A phenylalanine on a helix, with a proline and small alanines nearby and charged residues around them, marked the site that this nanobody was designed to cover. The target was a bacterial protein of the GDSL-type esterase/lipase family.

Target sequence: MIVLQGINDMIHDPRTKDPALFAAGYREFVARLHAKGIKVIGATITPIKGWSGYDEQLETTRQGINEFVRTSGVFDAVVDFDKAIQDPADPLKIKPEFDAGDHLHPSDAGNAALAAAVDLGTL

Starting nanobody (VHH): QVQLQESGGGLVQAGGSLRLSCAASGSIADALFLTWYRQAPGKQREWVATMFRNGGTTYASSVEGRFTLSRDNAKNTVYLQMNSLKPEDTAVYYCNLDVRRDEYWGQGTQVTVSS

Predicted starting complex, target first:
């Protein structure tokens, strides 16, 4: 079983990247793993507001990819990492205790919260 | 099955404007991605812009600030407003609708921008 989150692909040169092509990559990757008998959990992309590379088009892409993850039916299961570590006061940000300090990477507590979200999703 | 029909292409002088339409034969409300591509002769197809299901839009850097997506769900139509057109915008423009595992393409509409 593999958890797939696309945050690194999204943030690498996002202004030239076709969002539909990004989703096609997920479909191809899942198909390859299924051919090997491996189940895939799709994870939503965690909040990024406040990150030094943040812009509004990147946030728009994140929301669109997260809708794809939640609703497409491509994955064997879905885990909502975005919801698991978002700040209730500003859901576009990682909750402060879950933030490594750069508004992108989870802290140790943040990674524990993500791991817990996976465990609940597999019940 | 959804069929897509582009319209609104034509010949326009540099600096001019065109509005492309993509009319769908069925609902576009459930589309995860509504995308315009373009292809000039001898070049690979190029991504232009995407509208997401929630109405958010993203644009290729070559068109950002000049092109604007919109849609009318009641008419099942997506629009691409193209302003400040340049000769390098000359291409056949294709509308694409992506619904889960199904992908639908229009036949394309020619845009020609003269200097």

Every structure and every change in binding described here was computed, not measured. Residues are numbered sequentially along each chain, without an antibody numbering scheme.

That phenylalanine was the target's F68. In the starting model, binder L32 and F33 of CDR1 lay against it, while binder F33, W47, T50 and F52 gathered around target P19. Salt bridges joined binder R53 to target E67 and binder D98 to target R27, and the nanobody's framework residue Y37 hydrogen-bonded to target D18. Each variant was made from, and compared with, the best design so far, called the incumbent.

## Variant 1: L32I

With L32I made, predicted binding to the target was comparable to that of the starting design. In CDR1, leucine rested against target E67, F68 and S72, and isoleucine, equally large but branched nearer the backbone, met the same residues. The starting design remained the incumbent.

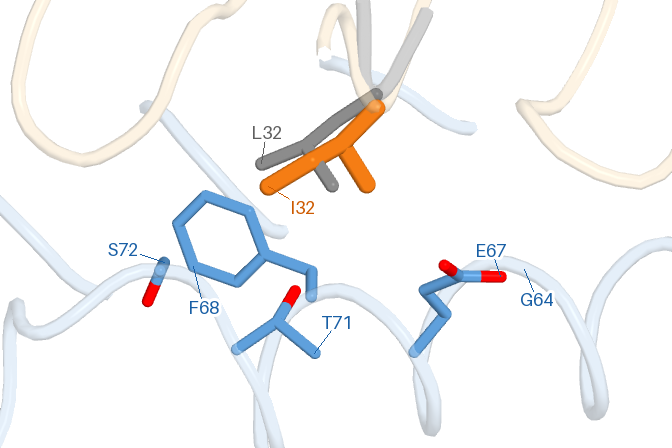
L32I, with the old side chain in gray, the new one in orange, and target G64, E67, F68, T71 and S72 in blue. Only one of the repeated predictions is pictured each time, with dashes for its possible hydrogen bonds; the text goes by what most predictions agree on, which may be fewer bonds.

## Variant 2: Y59N

Y59N left the binder's modelled hold on the target about as it was. This CDR2 residue hydrogen-bonded to target Q57 through its backbone, which asparagine could offer just as tyrosine did. The replacement was not kept.

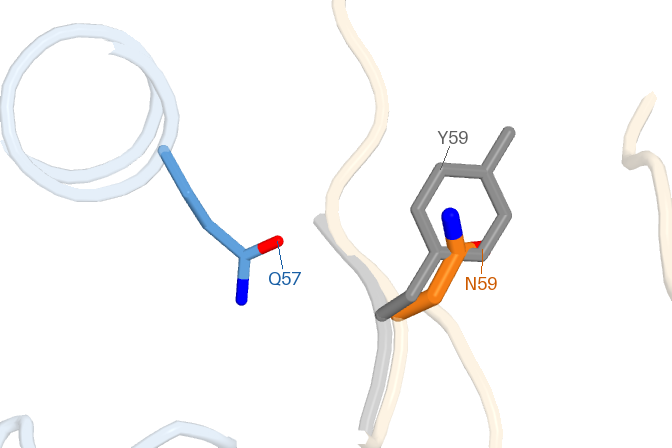
Y59N beside target Q57.

## Variant 3: G56H

G56H likely left complex formation unaffected. Histidine added a ring to CDR2 but, like glycine, only grazed target T60. Elsewhere, the backbone of binder D102 gained a hydrogen bond to target R27, and binder W47 lost contact with target P19. The incumbent stood.

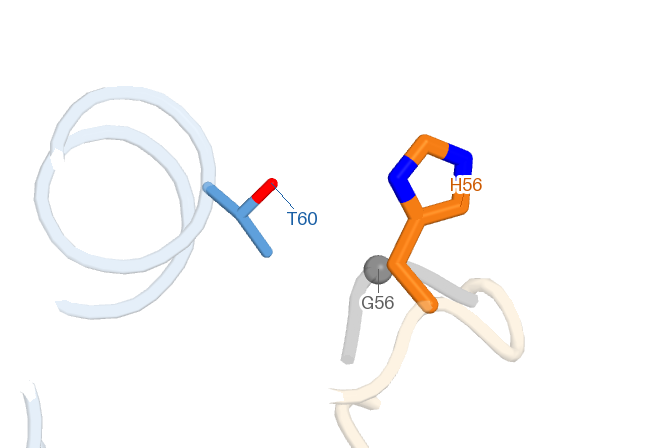
G56H beside target T60.

## Variant 4: R100F

When the binder underwent R100F, its complex was predicted to form about as readily. The backbone hydrogen bond from this CDR3 position to target R27 survived, and the new ring leaned on target T71 and S72. Extra contact with these small polar residues brought no evident benefit, and arginine stayed.

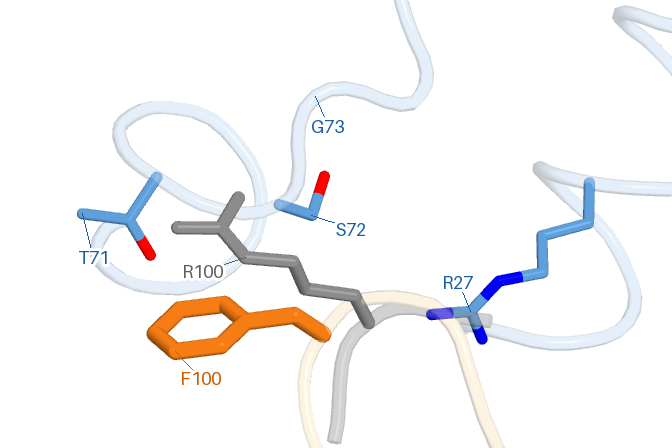
R100F with target R27, T71, S72 and G73.

## Variant 5: G56R and N96D

Introducing G56R and N96D gave an improvement in predicted binding. In CDR2, arginine settled against target T60, which glycine had hardly reached. In CDR3, aspartate brushed target A20, where asparagine had made no lasting contact. The backbone of binder D102 gained a hydrogen bond to target R27, while binder F33 and W47 lost contact with target A20 and P19, respectively.

The long arginine may have added useful packing, or the aspartate may have adjusted CDR3, but their effects could not be separated. Both were carried forward in the new incumbent.

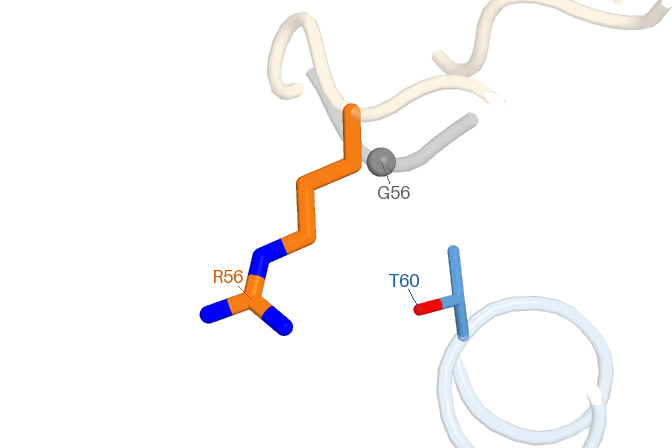
G56R beside target T60.

## Variant 6: F52W

The F52W change hurt predicted binding badly. The CDR2 phenylalanine had fitted among target P19, T60, T61 and G64, whereas tryptophan reached target F22 and gave up T61. New contacts appeared elsewhere, but binder L32 lost target E67, binder F33 lost target G64, and binder R101 lost its backbone bond to target R27. The larger ring probably displaced its neighbours, and it was not kept.

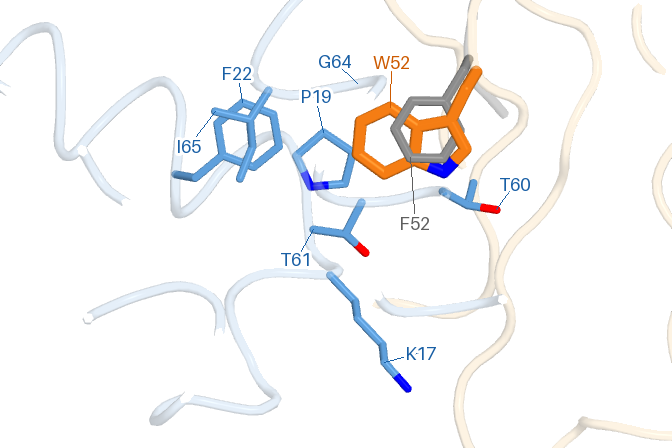
F52W among target K17, P19, F22, T60, T61, G64 and I65.

## Variant 7: R101Q and E103W

With R101Q and E103W made in CDR3, binding was likely to be far poorer. Binder R101 had formed hydrogen bonds with target R27, S72 and G73, while binder E103 had just skimmed target A24 and R27. The variant could not be placed reliably on the target, so no new contacts explained the loss, and this pair alone could not show which replacement was responsible. Both were dropped.

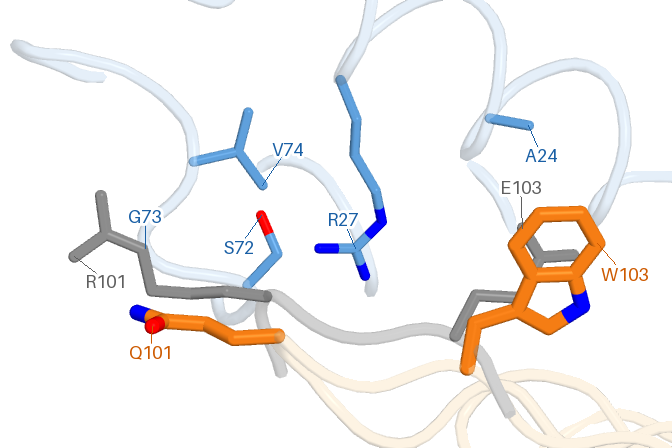
R101Q and E103W with target A24, R27, S72, G73 and V74.

## Variant 8: R53Y

R53Y left the computed hold on the target far looser than the incumbent's. The CDR2 arginine had lain along target E67 and formed a salt bridge with it. No trustworthy arrangement emerged for the variant, but tyrosine carries no positive charge, so loss of that pairing was a plausible cause. Arginine was retained.

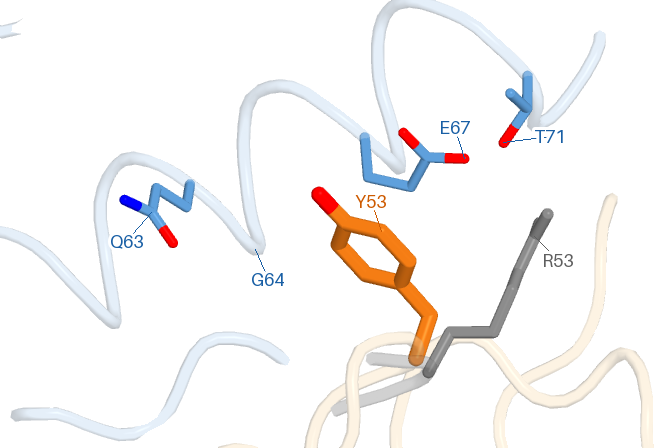
R53Y with target Q63, G64, E67 and T71.

## Variant 9: T57S

T57S likely made little difference to complex formation. The CDR2 threonine had no consistent partner on the target, and serine only brushed target Q57. Removing a methyl group at this margin apparently cost little, and the incumbent was unchanged.

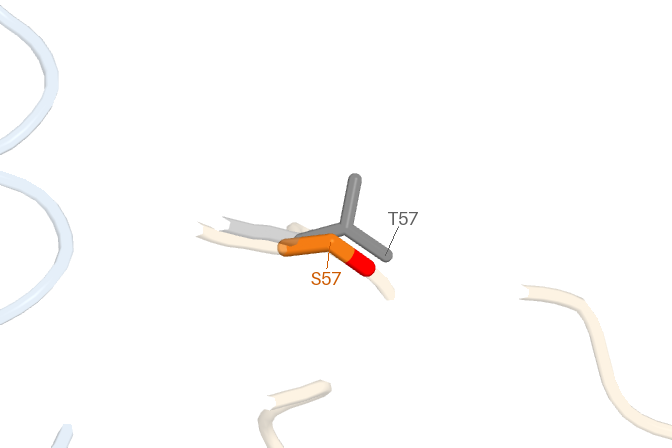
T57S, with no target residue near enough to be drawn.

## Variant 10: T50I and R100K

When the binder underwent T50I and R100K, its complex was expected to form far less readily. In CDR2, T50 had sat against target P19, and in CDR3 the incumbent's R100 lightly touched target R27, F68, S72 and V74. Isoleucine might have crowded the proline, but without a dependable model of the complex, neither replacement could be singled out. Neither was kept.

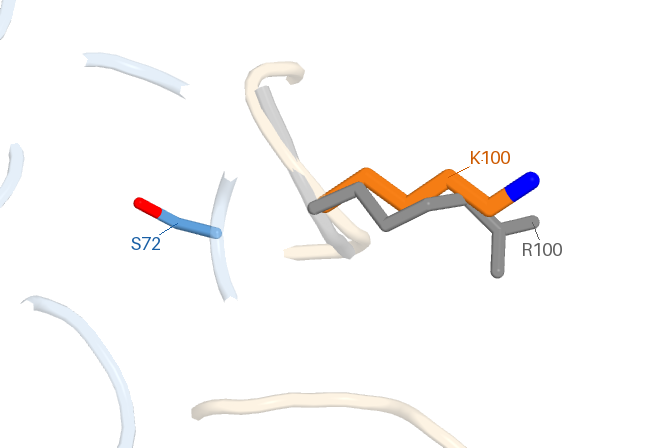
R100K near target S72, with the variant laid onto the earlier design's pose.

## Variant 11: L32I

Introducing L32I, now alongside binder R56 and D96, brought a decline in predicted binding. Isoleucine kept target F68 and S72 but this time lost E67, although binder F33 gained target A20 and binder W47 gained target T16 and P19. The same replacement had been neutral in the starting design, which suggested that tolerance for its branching depended on the rest of the binder. Leucine stayed.

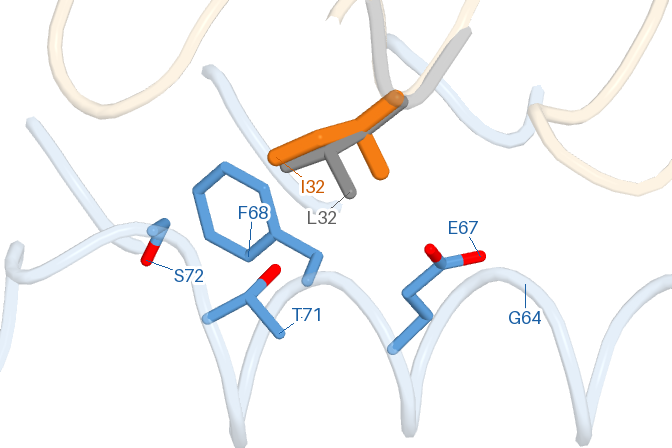
L32I with target G64, E67, F68, T71 and S72.

## Variant 12: E103W

The E103W change, made alone, hurt modelled binding. Glutamate had been at the edge of contact with target A24 and R27, whereas tryptophan found no stable partner. Binder D102 also lost its backbone bond to target R27, though binder F33 regained target A20.

Removing a negative charge near the target's arginine may have been the cost, and the replacement was discarded. The larger decline in variant 7 suggested that R101Q had done additional harm there.

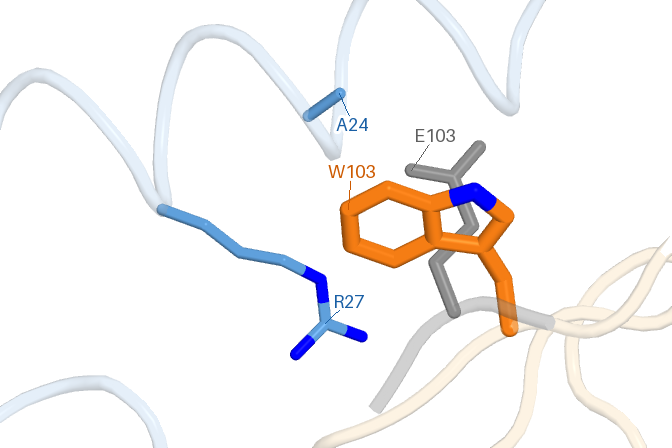
E103W with target A24 and R27.

## Variant 13: Y59S

With Y59S made, binding was likely to be comparable to the incumbent's. Even a small serine preserved the main-chain hydrogen bond to target Q57, again implying that the tyrosine ring contributed little to the interface. The replacement was not adopted.

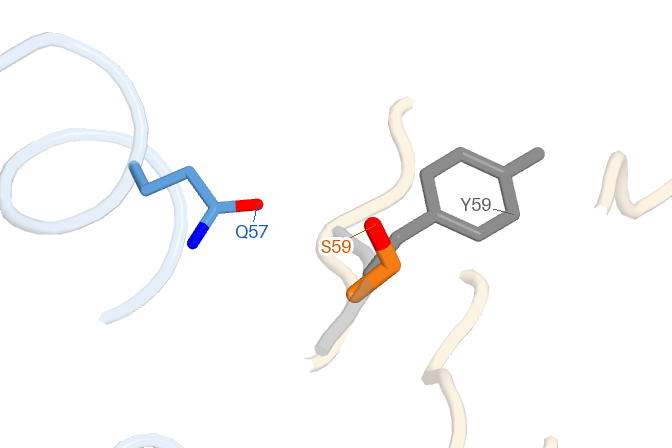
Y59S beside target Q57.

## Variant 14: R56F

R56F left the predicted hold on the target much looser. Arginine had rested on target T60, and the variant yielded no reliable bound structure to compare. Since glycine and histidine had performed alike here earlier, a ring as such was an unlikely explanation. A wholly nonpolar one may have suited this polar edge poorly. Arginine remained.

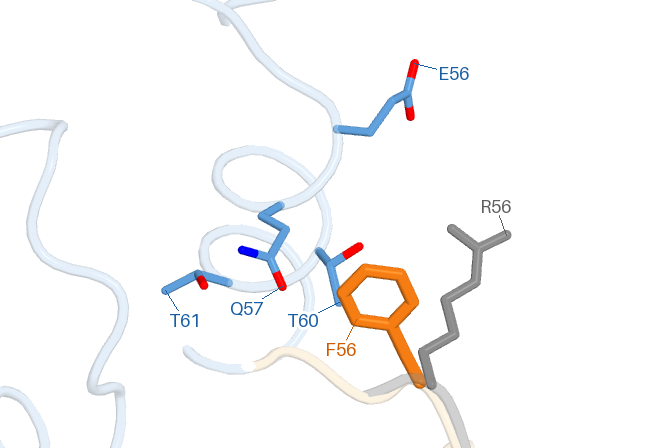
R56F near target E56, Q57, T60 and T61, with the variant laid onto the earlier design's pose.

## Variant 15: Y59F

Y59F likely left complex formation as it was. Removing the hydroxyl spared the backbone bond to target Q57, as the asparagine and serine replacements had done. The incumbent kept its tyrosine.

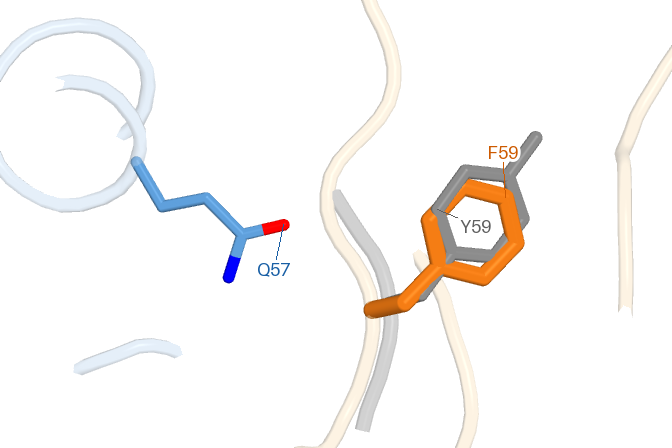
Y59F beside target Q57.

## Variant 16: D98V

When the binder underwent D98V, its complex was predicted to form more readily. This CDR3 position gave up its salt bridge to target R27, and valine nestled against target A20 and F68. Binder E103 took over the pairing with R27, and binder F33 regained target A20. Binder R101 stopped pressing against target G73, and binder D102 lost its backbone bond to R27.

A small hydrophobic side chain probably suited the alanine and phenylalanine surface better than a carboxylate, which is costly to shield from water, while the target's arginine still had an acidic partner. This variant became the incumbent.

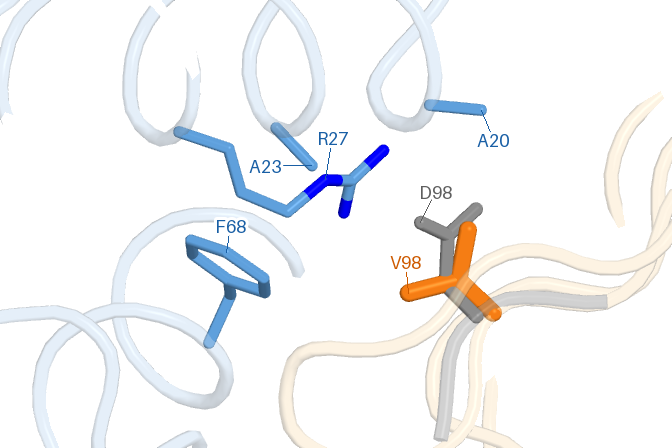
D98V with target A20, A23, R27 and F68.

## Variant 17: R56G and T58N

Introducing R56G and T58N in CDR2 produced no clear shift in computed binding. Glycine surrendered most of arginine's contact with target T60. Asparagine kept threonine's contacts with target Q57 and T60, and added hydrogen bonds to target T61 and the backbone of Q57. Those bonds may have offset the loss, or the arginine may have mattered little. The pair was not carried forward.

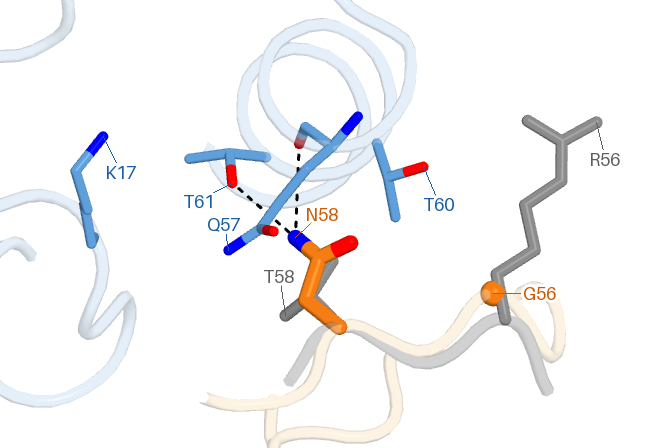
T58N and R56G with target K17, Q57, T60 and T61.

## Variant 18: F33Y and R53L

The combined F33Y and R53L change hurt predicted binding severely. In CDR1, tyrosine retained phenylalanine's contacts and added a hydrogen bond to the backbone of target G64. In CDR2, leucine still touched target E67 but could form no salt bridge, and binder L32 lost contact with E67. Together with R53Y, this pointed toward the missing charge, although F33Y was never tested alone. Both were rejected.

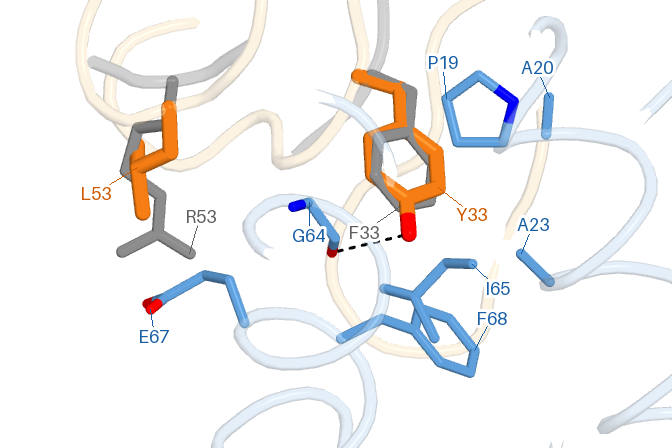
F33Y and R53L with target P19, A20, A23, G64, I65, E67 and F68.

## The resulting design and the target's preferences

The best design overall was variant 16, carrying G56R, N96D and D98V, and its predicted binding was far better than that of the start.

Final sequence: QVQLQESGGGLVQAGGSLRLSCAASGSIADALFLTWYRQAPGKQREWVATMFRNGRTTYASSVEGRFTLSRDNAKNTVYLQMNSLKPEDTAVYYCDLVVRRDEYWGQGTQVTVSS

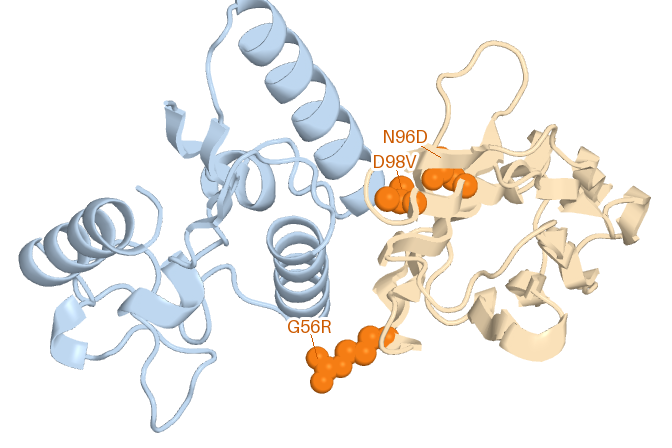
The whole final complex, with the target in pale blue, the binder in pale orange, and side chains that differ from the start as orange spheres.

The predictions favored a closely fitted hydrophobic centre over target P19, A20, A23, G64 and F68, supplied by binder L32, F33, T50, F52 and V98. Size and shape appeared to matter: phenylalanine did much better than tryptophan at binder position 52, leucine was safer than isoleucine at 32, and valine outperformed aspartate at 98.

Around that centre they favored complementary charges, with binder R53 facing target E67 and binder E103 facing target R27. Binder Y37 and W47 covered target D18, binder R56 and T58 lay against target T60, and binder R101 bonded to the backbone of target G73, though their separate contributions were less certain. Binder position 59, which bonded through its backbone, accepted every side chain tried.

The predictions argued against removing the charge at binder positions 53 or 103, enlarging the ring at 52, placing phenylalanine at 56, or combining T50I with R100K. Added contacts did not by themselves improve modelled binding, and the favored design paired snug nonpolar packing with a charged partner for each of target E67 and R27.